# Antibody substitutions against an XRE family regulator

An arginine in a loop between two helices marks this site on an XRE family transcriptional regulator from Actinomycetes. The binder is an antibody Fv. All structures and outcomes here come from structure prediction, not measurement, and real binding may differ.

Target: MPENPSPVKAARSRAGLRQADLAAAVGVSRQTVVSLERGDYAPSVYLAIRIARALSSSVEELFPLPEEH

Starting design: VH: QVQLQESGPGLVKPSETLSLTCTVSGYSIANVNNWNWIRQPFGKGLEWMGYILSSEFPLFNPSLKNRVTISRDTSKNQFSLKLSSVTAADTAVYYCARLMADDQPGYWGQGTTVTVSS VL: DIQMTQSPSSLSASVGDRVTITCRASQDIDKQLNWYQQKPGKAPKLLIYYASNLESGVPSRFSGSGSGTDYTFTISSLQPEDIATYFCQQDYDASVTFGGGTKLEIK

Here is the predicted structure of the unmutated complex.
């Protein structure tokens, strides 16, 4: 893995999920997960909650405000 | 060391339900998702039947969708397959598996033969 | 579903030969392709992941390449213990699919 992966990517990888698995679990395309992990867009609040539940994490851990990491 | 072991009846009558259990040792299934059932008719290729990520998110092969149920029991560290209305075409070796994801290693059971016969 | 077309379905070669097996996906799978070896009576064993990465403990005579829809698996110098059936498998989609397999025999 990259030395400093996005919080979503790190949590997904620890959970043993492929990008396609997370996508299926939260009802989005695989490309949406790729874009989320690159930081190309912020998800809606409801999508962020679904991702957090799928990864047994919190929205704050997965989508921190800038400069908190 | 992570190990997966299939168990269940080796003979099932036509029209009945095939039921198999995979017991996982050396790793808690509650912490990792991607628990699959894959089958292989003798002398033929592999067919993914479905997986379960958590009790809320099963996914099944569309060609088997109406007949397949996959569930897990985290207290027993097991996940299970039920295939309803079996025919001779369902005779195969059945594997449970965790498939590789990113750097997370995959594991396969040894397989169990299920024969559908009168 | 993403269809995986694997060829050849069977292949006979001599010890020391270079062996090549191909898989074509019905859509771009972005190198999300694995190669497995299966010996009679055994579960499949992962050899190569992400199209070209060698799994730990796998001999270097095994290799993979490709991108997009076209992928190739190669044994540089066939050994007697390489008699097996080989499968490609895509994991681009959550619903994984396997190629039909290539049964490899020694002449």
């Amino acid at each position: 893995m990259p030395e400093n992966p996005s919080p979503v990517k790190a949590a997904r990888s620890r959970a043993g999920l492929r990008q396609a698995d997370l996508a299926a679990a939260v009802g989005v395309s695989r490309q949406t997960v790729v874009s989320l992990e690159r930081g190309d867009y912020a998800p809606s609040v409801y999508l962020a909650i679904r991702i957090a539940r799928a990864l047994s994490s919190s929205v704050e851990e997965l989508f921190p405000l800038p400069e908190e990491h | 060391q992570v190990q997966l072991q299939e168990s269940g009846p080796g003979l099932v009558k036509p029209s009945e339900t095939l039921s198999l259990t995979c017991t996982v040792s050396g790793y808690s299934i509650a912490n990792v998702n991607n628990w699959n059932w894959i089958r292989q008719p003798f002398g033929k290729g592999l067919e993914w039947m479905g997986y379960i990520l958590s009790s809320e998110f099963p996914l099944f092969n569309p060609s088997l969708k109406n007949r397949v149920t996959i569930s897990r029991d985290t207290s027993k560290n097991q996940f299970s397959l039920k295939l309803s209305s079996v025919t001779a075409a369902d005779t195969a070796v059945y594997y449970c598996a965790r498939l590789m994801a990113d750097d997370q290693p995959g594991y396969w059971g040894q397989g169990t033969t299920v024969t559908v016969s009168s | 579903d993403i269809q995986m077309t694997q060829s050849p379905s069977s292949l006979s070669a001599s010890v020391g030969d270079r062996v090549t097996i191909t898989c074509r996906a019905s859509q771009d799978i972005d190198k999300q392709l694995n190669w497995y070896q299966q010996k009679p009576g055994k579960a499949p064993k992962l050899l190569i992941y992400y199209a070209s990465n060698l799994e730990s403990g796998v001999p270097s005579r095994f290799s993979g390449s490709g991108s997009g829809t076209d992928y190739t698996f190669t044994i540089s110098s066939l050994q007697p213990e390489d008699i097996a059936t080989y499968f490609c498998q895509q994991d681009y989609d959550a619903s994984v699919t396997f190629g039909g397999g290539t049964k490899l025999e020694i002449k």

H: and L: denote the heavy and light chains, numbered sequentially rather than by an antibody scheme; target residues have no prefix. The loop arginine is R18. Initially, CDR-H3 lies along R12 to R18, CDR-H1 meets A15, CDR-H2 covers L17, D21 and A25, and the light chain reaches R18, A20 and R30.

## Round 1: H:N31I + H:M100L

With H:N31I + H:M100L, the modelled interaction is about as strong as before. In CDR-H1, H:N31 only grazes R14 and A15, and isoleucine finds no lasting partner. In CDR-H3, leucine brushes R18 just as methionine does. H:N33 gains contact with G16, but the starting design remains the current lead.

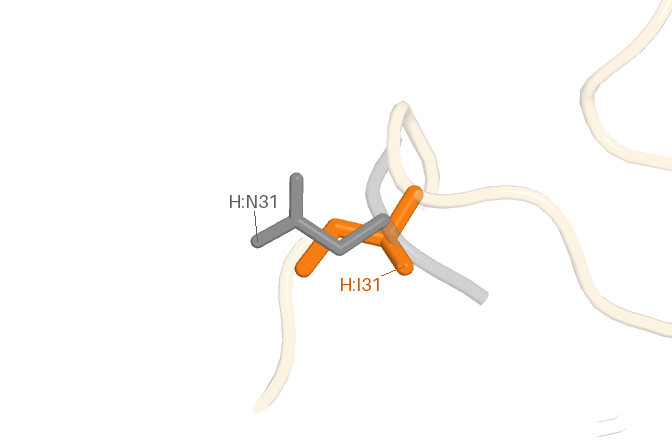
H:N31I, with no target residue near enough to draw; close-ups show old side chains in gray, new ones in orange and target residues in blue. Only one of the repeated predictions is pictured each time, with dashes for its possible hydrogen bonds; the discussion ignores those that don't recur across predictions.

## Round 2: L:Y92E

L:Y92E strengthens the modelled interaction and becomes the current lead. The CDR-L3 tyrosine rests against R30; glutamate keeps that contact and adds a salt bridge. L:D30 also pairs with R30, so charge complementarity around this arginine probably explains the gain.

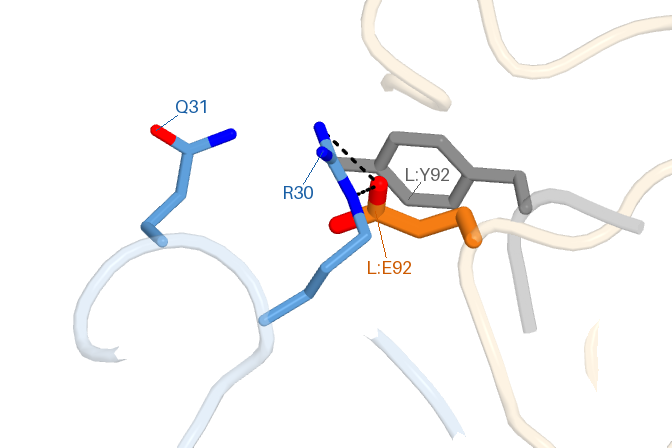
L:Y92E beside R30 and Q31.

## Round 3: H:L53R

After H:L53R, the modelled interaction is far weaker, and the substitution is dropped. The CDR-H2 leucine lies against L17, whereas the arginine variant cannot be placed reliably. A long, charged side chain probably suits this nonpolar contact poorly, even with D21 nearby.

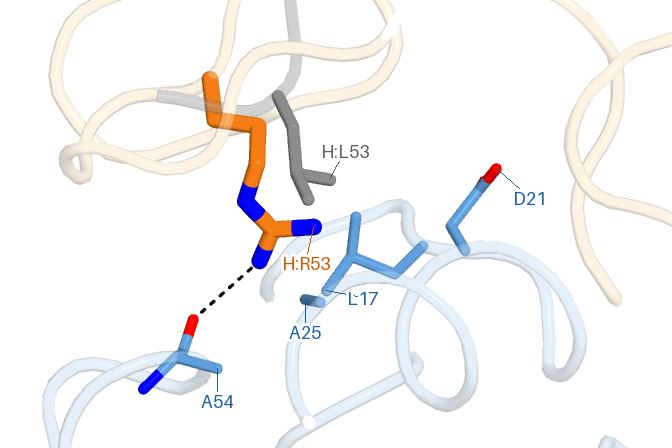
H:L53R with L17, D21, A25 and A54.

## Round 4: H:N31D + L:Q32N

H:N31D + L:Q32N weakens the modelled interaction and is not kept. Neither residue at H:31 holds a contact. In CDR-L1, L:Q32 leans on R30, which the shorter asparagine hardly reaches. That loss is a plausible cause, though the substitutions are not tested separately.

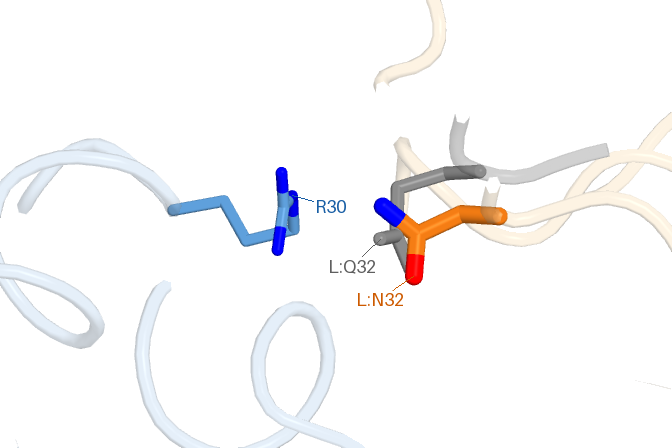
L:Q32N next to R30.

## Round 5: L:E92K

The modelled interaction gets much weaker with L:E92K, so glutamate stays. Its salt bridge to R30 is no longer possible, and no dependable pose emerges. Lysine presumably brings repulsion where there was attraction.

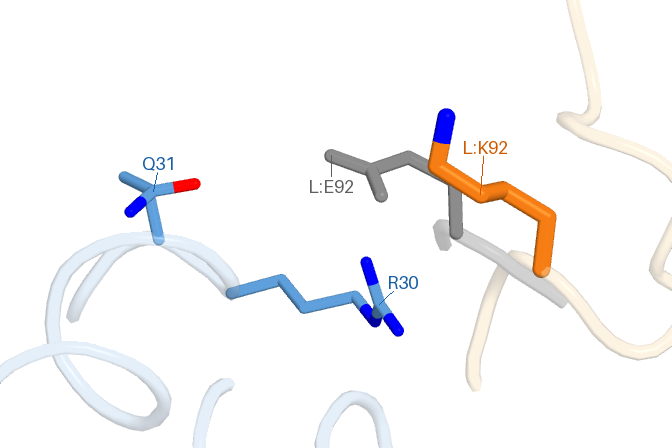
L:E92K near R30 and Q31.

## Round 6: L:D93V + L:A94K

L:D93V + L:A94K greatly weakens the modelled interaction and is discarded. In the current lead, L:D93 skims A20, while L:A94 sits against A20 and hydrogen-bonds to R18 through its backbone. The variant's pose is uncertain. Removing an acid and adding a base near R18 may be unfavorable, but neither can be singled out.

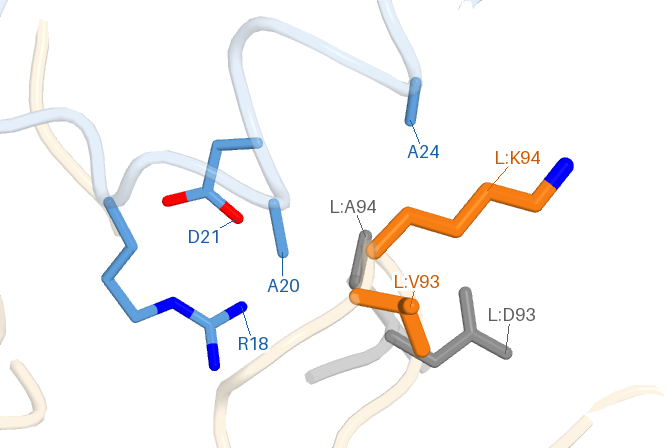
L:D93V + L:A94K laid onto the earlier pose, with R18, A20, D21 and A24.

## Round 7: H:L99N + L:D91S

A far weaker modelled interaction follows H:L99N + L:D91S, leaving the current lead unchanged. Both original residues lightly touch R18, and L:D91 also skirts A20 and R30. The variant has no reliable placement. Such faint contacts explain little, although losing negative charge near the arginines could matter.

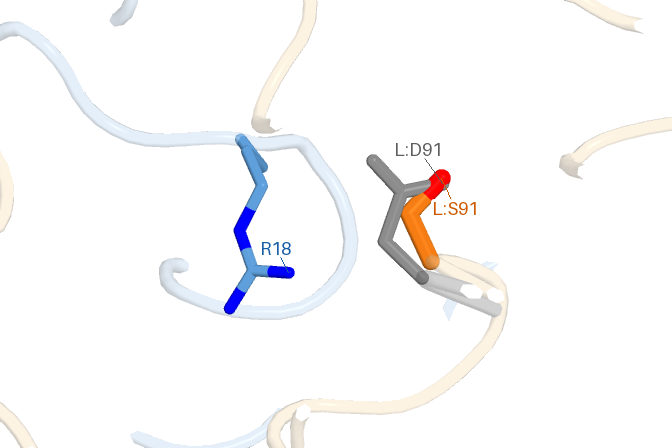
L:D91S laid onto the earlier pose, beside R18.

## Round 8: H:V32L + L:D93E

H:V32L + L:D93E makes the modelled interaction stronger, and both carry forward. Leucine rests on A15 as valine does, and glutamate keeps the faint contact with A20. Each side chain grows while retaining its chemistry; the unchanged contacts do not explain the gain.

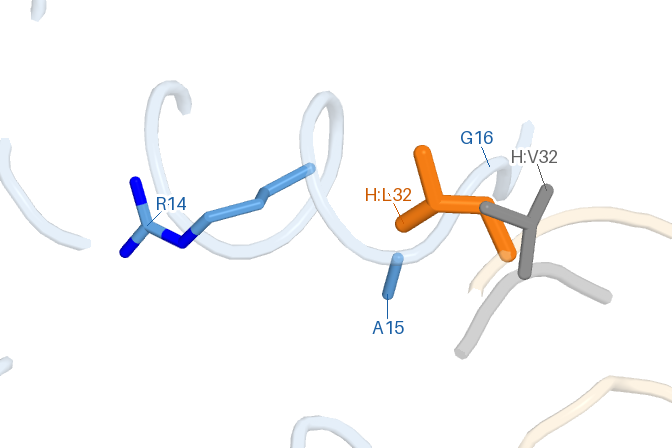
H:V32L with R14, A15 and G16.

## Round 9: H:N34R

With H:N34R, the modelled interaction weakens sharply, so asparagine is retained. This CDR-H1 residue hydrogen-bonds to the backbone of G16, while the variant's position is unresolved. A much larger side chain probably cannot fit so close to the target loop.

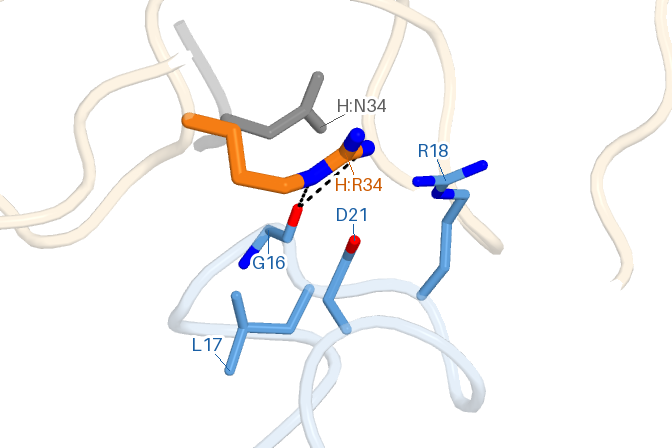
H:N34R with G16, L17, R18 and D21.

## Round 10: H:Y51N

The modelled interaction gets stronger with H:Y51N, giving a new current lead. The CDR-H2 tyrosine both hydrogen-bonds to D21 and presses against it; asparagine keeps only the hydrogen bond. H:F57 now meets R53 and H:L99 settles against R18, suggesting that removing the ring lets other residues move closer.

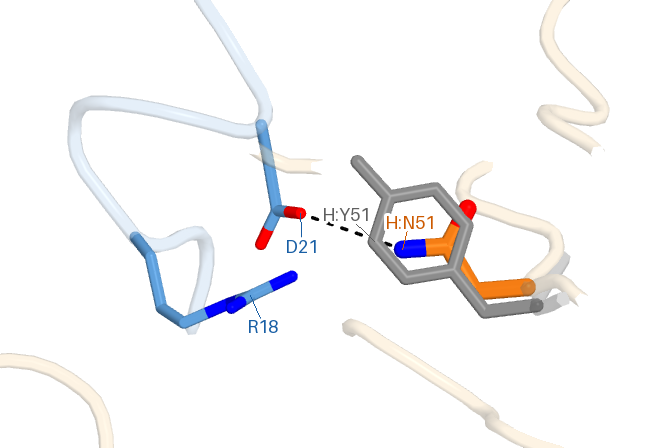
H:Y51N near R18 and D21.

## Round 11: L:D91W + L:A94S

L:D91W + L:A94S leaves the modelled interaction much weaker and is set aside. By now L:D91 forms a salt bridge with R18, and L:A94 still meets R18 and A20. No trustworthy pose is found for the variant. Bulky, neutral tryptophan cannot replace that bridge, a likely cost, though serine may contribute.

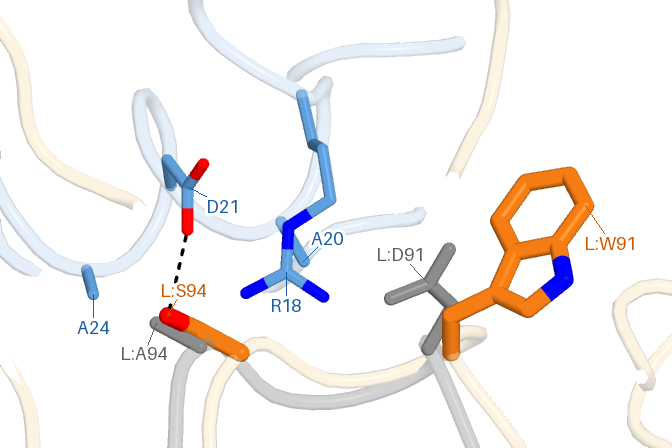
L:D91W + L:A94S with R18, A20, D21 and A24.

## Round 12: H:N34F + L:D30G

The modelled interaction is far weaker for H:N34F + L:D30G, and neither is adopted. Phenylalanine lacks the amide with which H:N34 bonds to G16. Glycine removes the CDR-L1 carboxylate that bridges to R30 and hydrogen-bonds to Q31. Either loss could account for the uncertain pose.

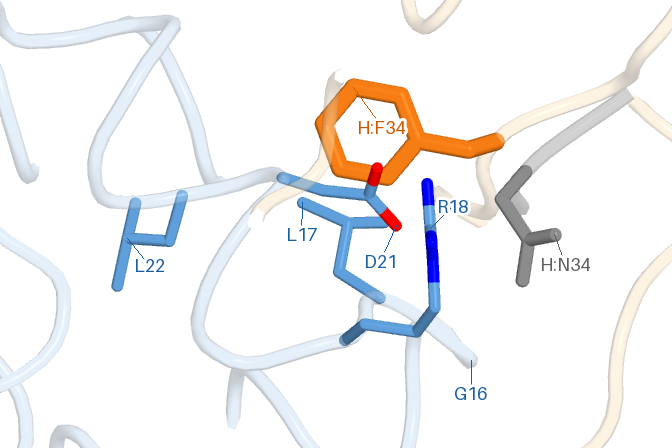
H:N34F laid onto the earlier pose, with G16, L17, R18, D21 and L22.

## Round 13: L:A94W

L:A94W weakens the modelled interaction, so alanine stays. Tryptophan preserves the backbone bond to R18 and the A20 contact, and also reaches A24. However, H:D102 loses its hydrogen bond to S13, suggesting that the bulk shifts the antibody at a cost elsewhere.

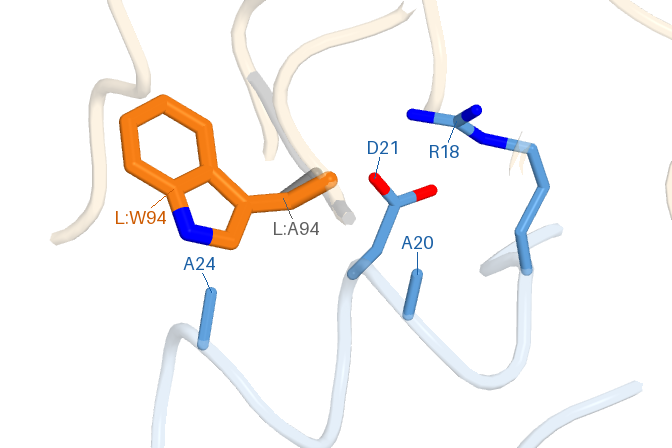
L:A94W with R18, A20, D21 and A24.

## Round 14: L:E92V

With L:E92V, the modelled interaction becomes much weaker, and the current lead stands. Valine merely grazes A20 and R30. The salt bridges from L:E92 and L:D30 to R30 vanish, and H:N33 and H:A101 lose contact with G16. New hydrogen bonds to R30 from L:Q32 and the L:D91 backbone apparently cannot compensate.

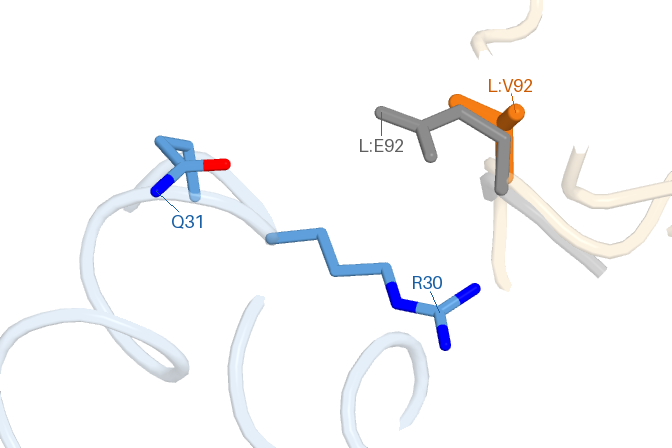
L:E92V beside R30 and Q31.

## Round 15: H:L59R + H:L99N

H:L59R + H:L99N sharply weakens the modelled interaction and is not carried forward. The leucines lie against A24 (H:L59, in CDR-H2) and R18 (H:L99), while the variant cannot be positioned with confidence. Both lose nonpolar character, a possible cause. H:L99N also appears in round 7, but never alone.

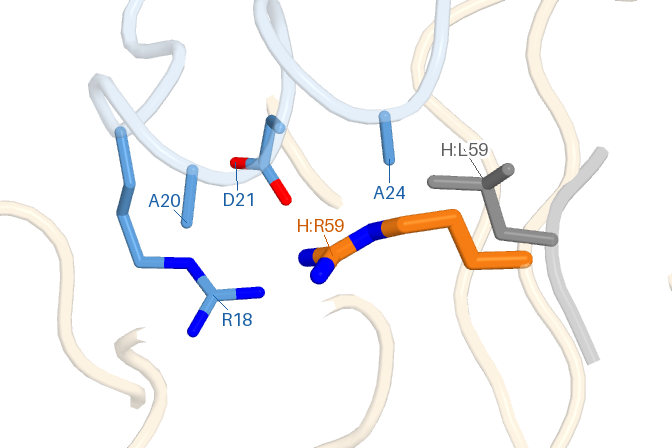
H:L59R laid onto the earlier pose, with R18, A20, D21 and A24.

## Round 16: H:M100R + H:A101S

A stronger modelled interaction makes H:M100R + H:A101S the current lead. Arginine, like methionine, only brushes R18. Serine keeps alanine's contacts with G16 and R18 and adds a hydrogen bond to the G16 backbone. That bond may explain the gain, though the pair is only tested together.

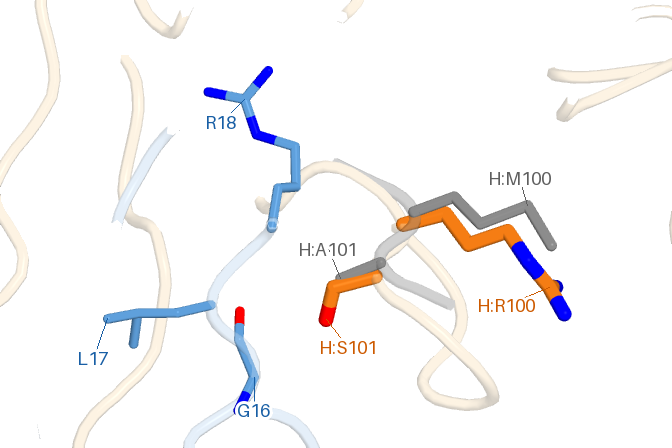
H:M100R + H:A101S with G16, L17 and R18.

## Round 17: L:A94R

L:A94R makes the modelled interaction far weaker and is dropped. The backbone bond to R18 survives, but side-chain contact moves from A20 to A24. H:N33 loses contact with G16, and H:Q104 loses its bond to the R14 backbone. As with tryptophan, bulk seems to disturb the heavy chain's fit, perhaps worsened here by positive charge.

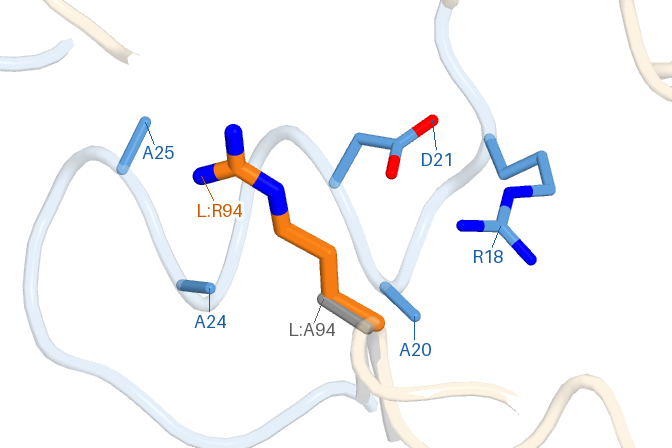
L:A94R with R18, A20, D21, A24 and A25.

## The final design

The best design overall comes from round 16 and carries H:V32L + H:Y51N + H:M100R + H:A101S + L:Y92E + L:D93E. Its modelled interaction is far stronger than the starting design's, and its interface is predicted with confidence.

Final design: VH: QVQLQESGPGLVKPSETLSLTCTVSGYSIANLNNWNWIRQPFGKGLEWMGNILSSEFPLFNPSLKNRVTISRDTSKNQFSLKLSSVTAADTAVYYCARLRSDDQPGYWGQGTTVTVSS VL: DIQMTQSPSSLSASVGDRVTITCRASQDIDKQLNWYQQKPGKAPKLLIYYASNLESGVPSRFSGSGSGTDYTFTISSLQPEDIATYFCQQDEEASVTFGGGTKLEIK

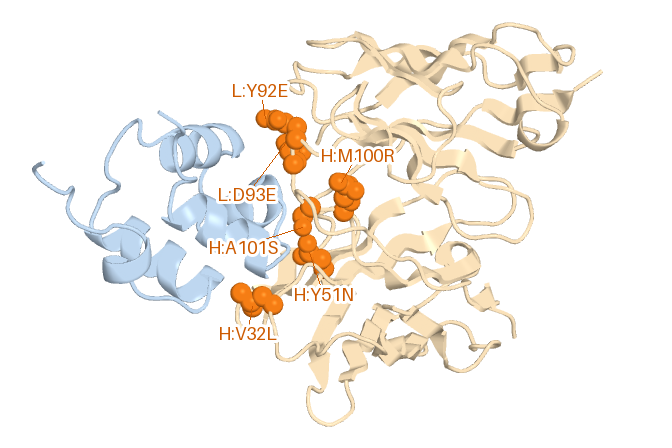
The final complex, with the target pale blue, the binder pale orange and side chains that differ from the start as orange spheres.

## What the target wants

The predictions favor acids facing the target's arginines: L:E92 and L:D30 at R30, L:D91 at R18, and H:D102 at R12. The evidence is clearest at L:92, where glutamate surpasses tyrosine, lysine and valine.

They also favor polar groups along the backbone from S13 to G16, supplied by H:N34, H:S101, H:Q104 and the H:N33 backbone. At D21, a compact hydrogen-bonding residue, H:N51, is preferred to tyrosine.

Nonpolar side chains complete the modelled interface: H:L32 at A15 and L55, H:L53 at L17, H:F57 at A25, R53 and A54, and H:L99 at R18. Small L:A94 fits against A20 while its backbone holds R18.

The predictions argue against bulk at H:34 and L:94, arginine at H:53, and removing the acids around R18 and R30. An added local contact is a poor trade when it loosens the heavy chain's hold elsewhere.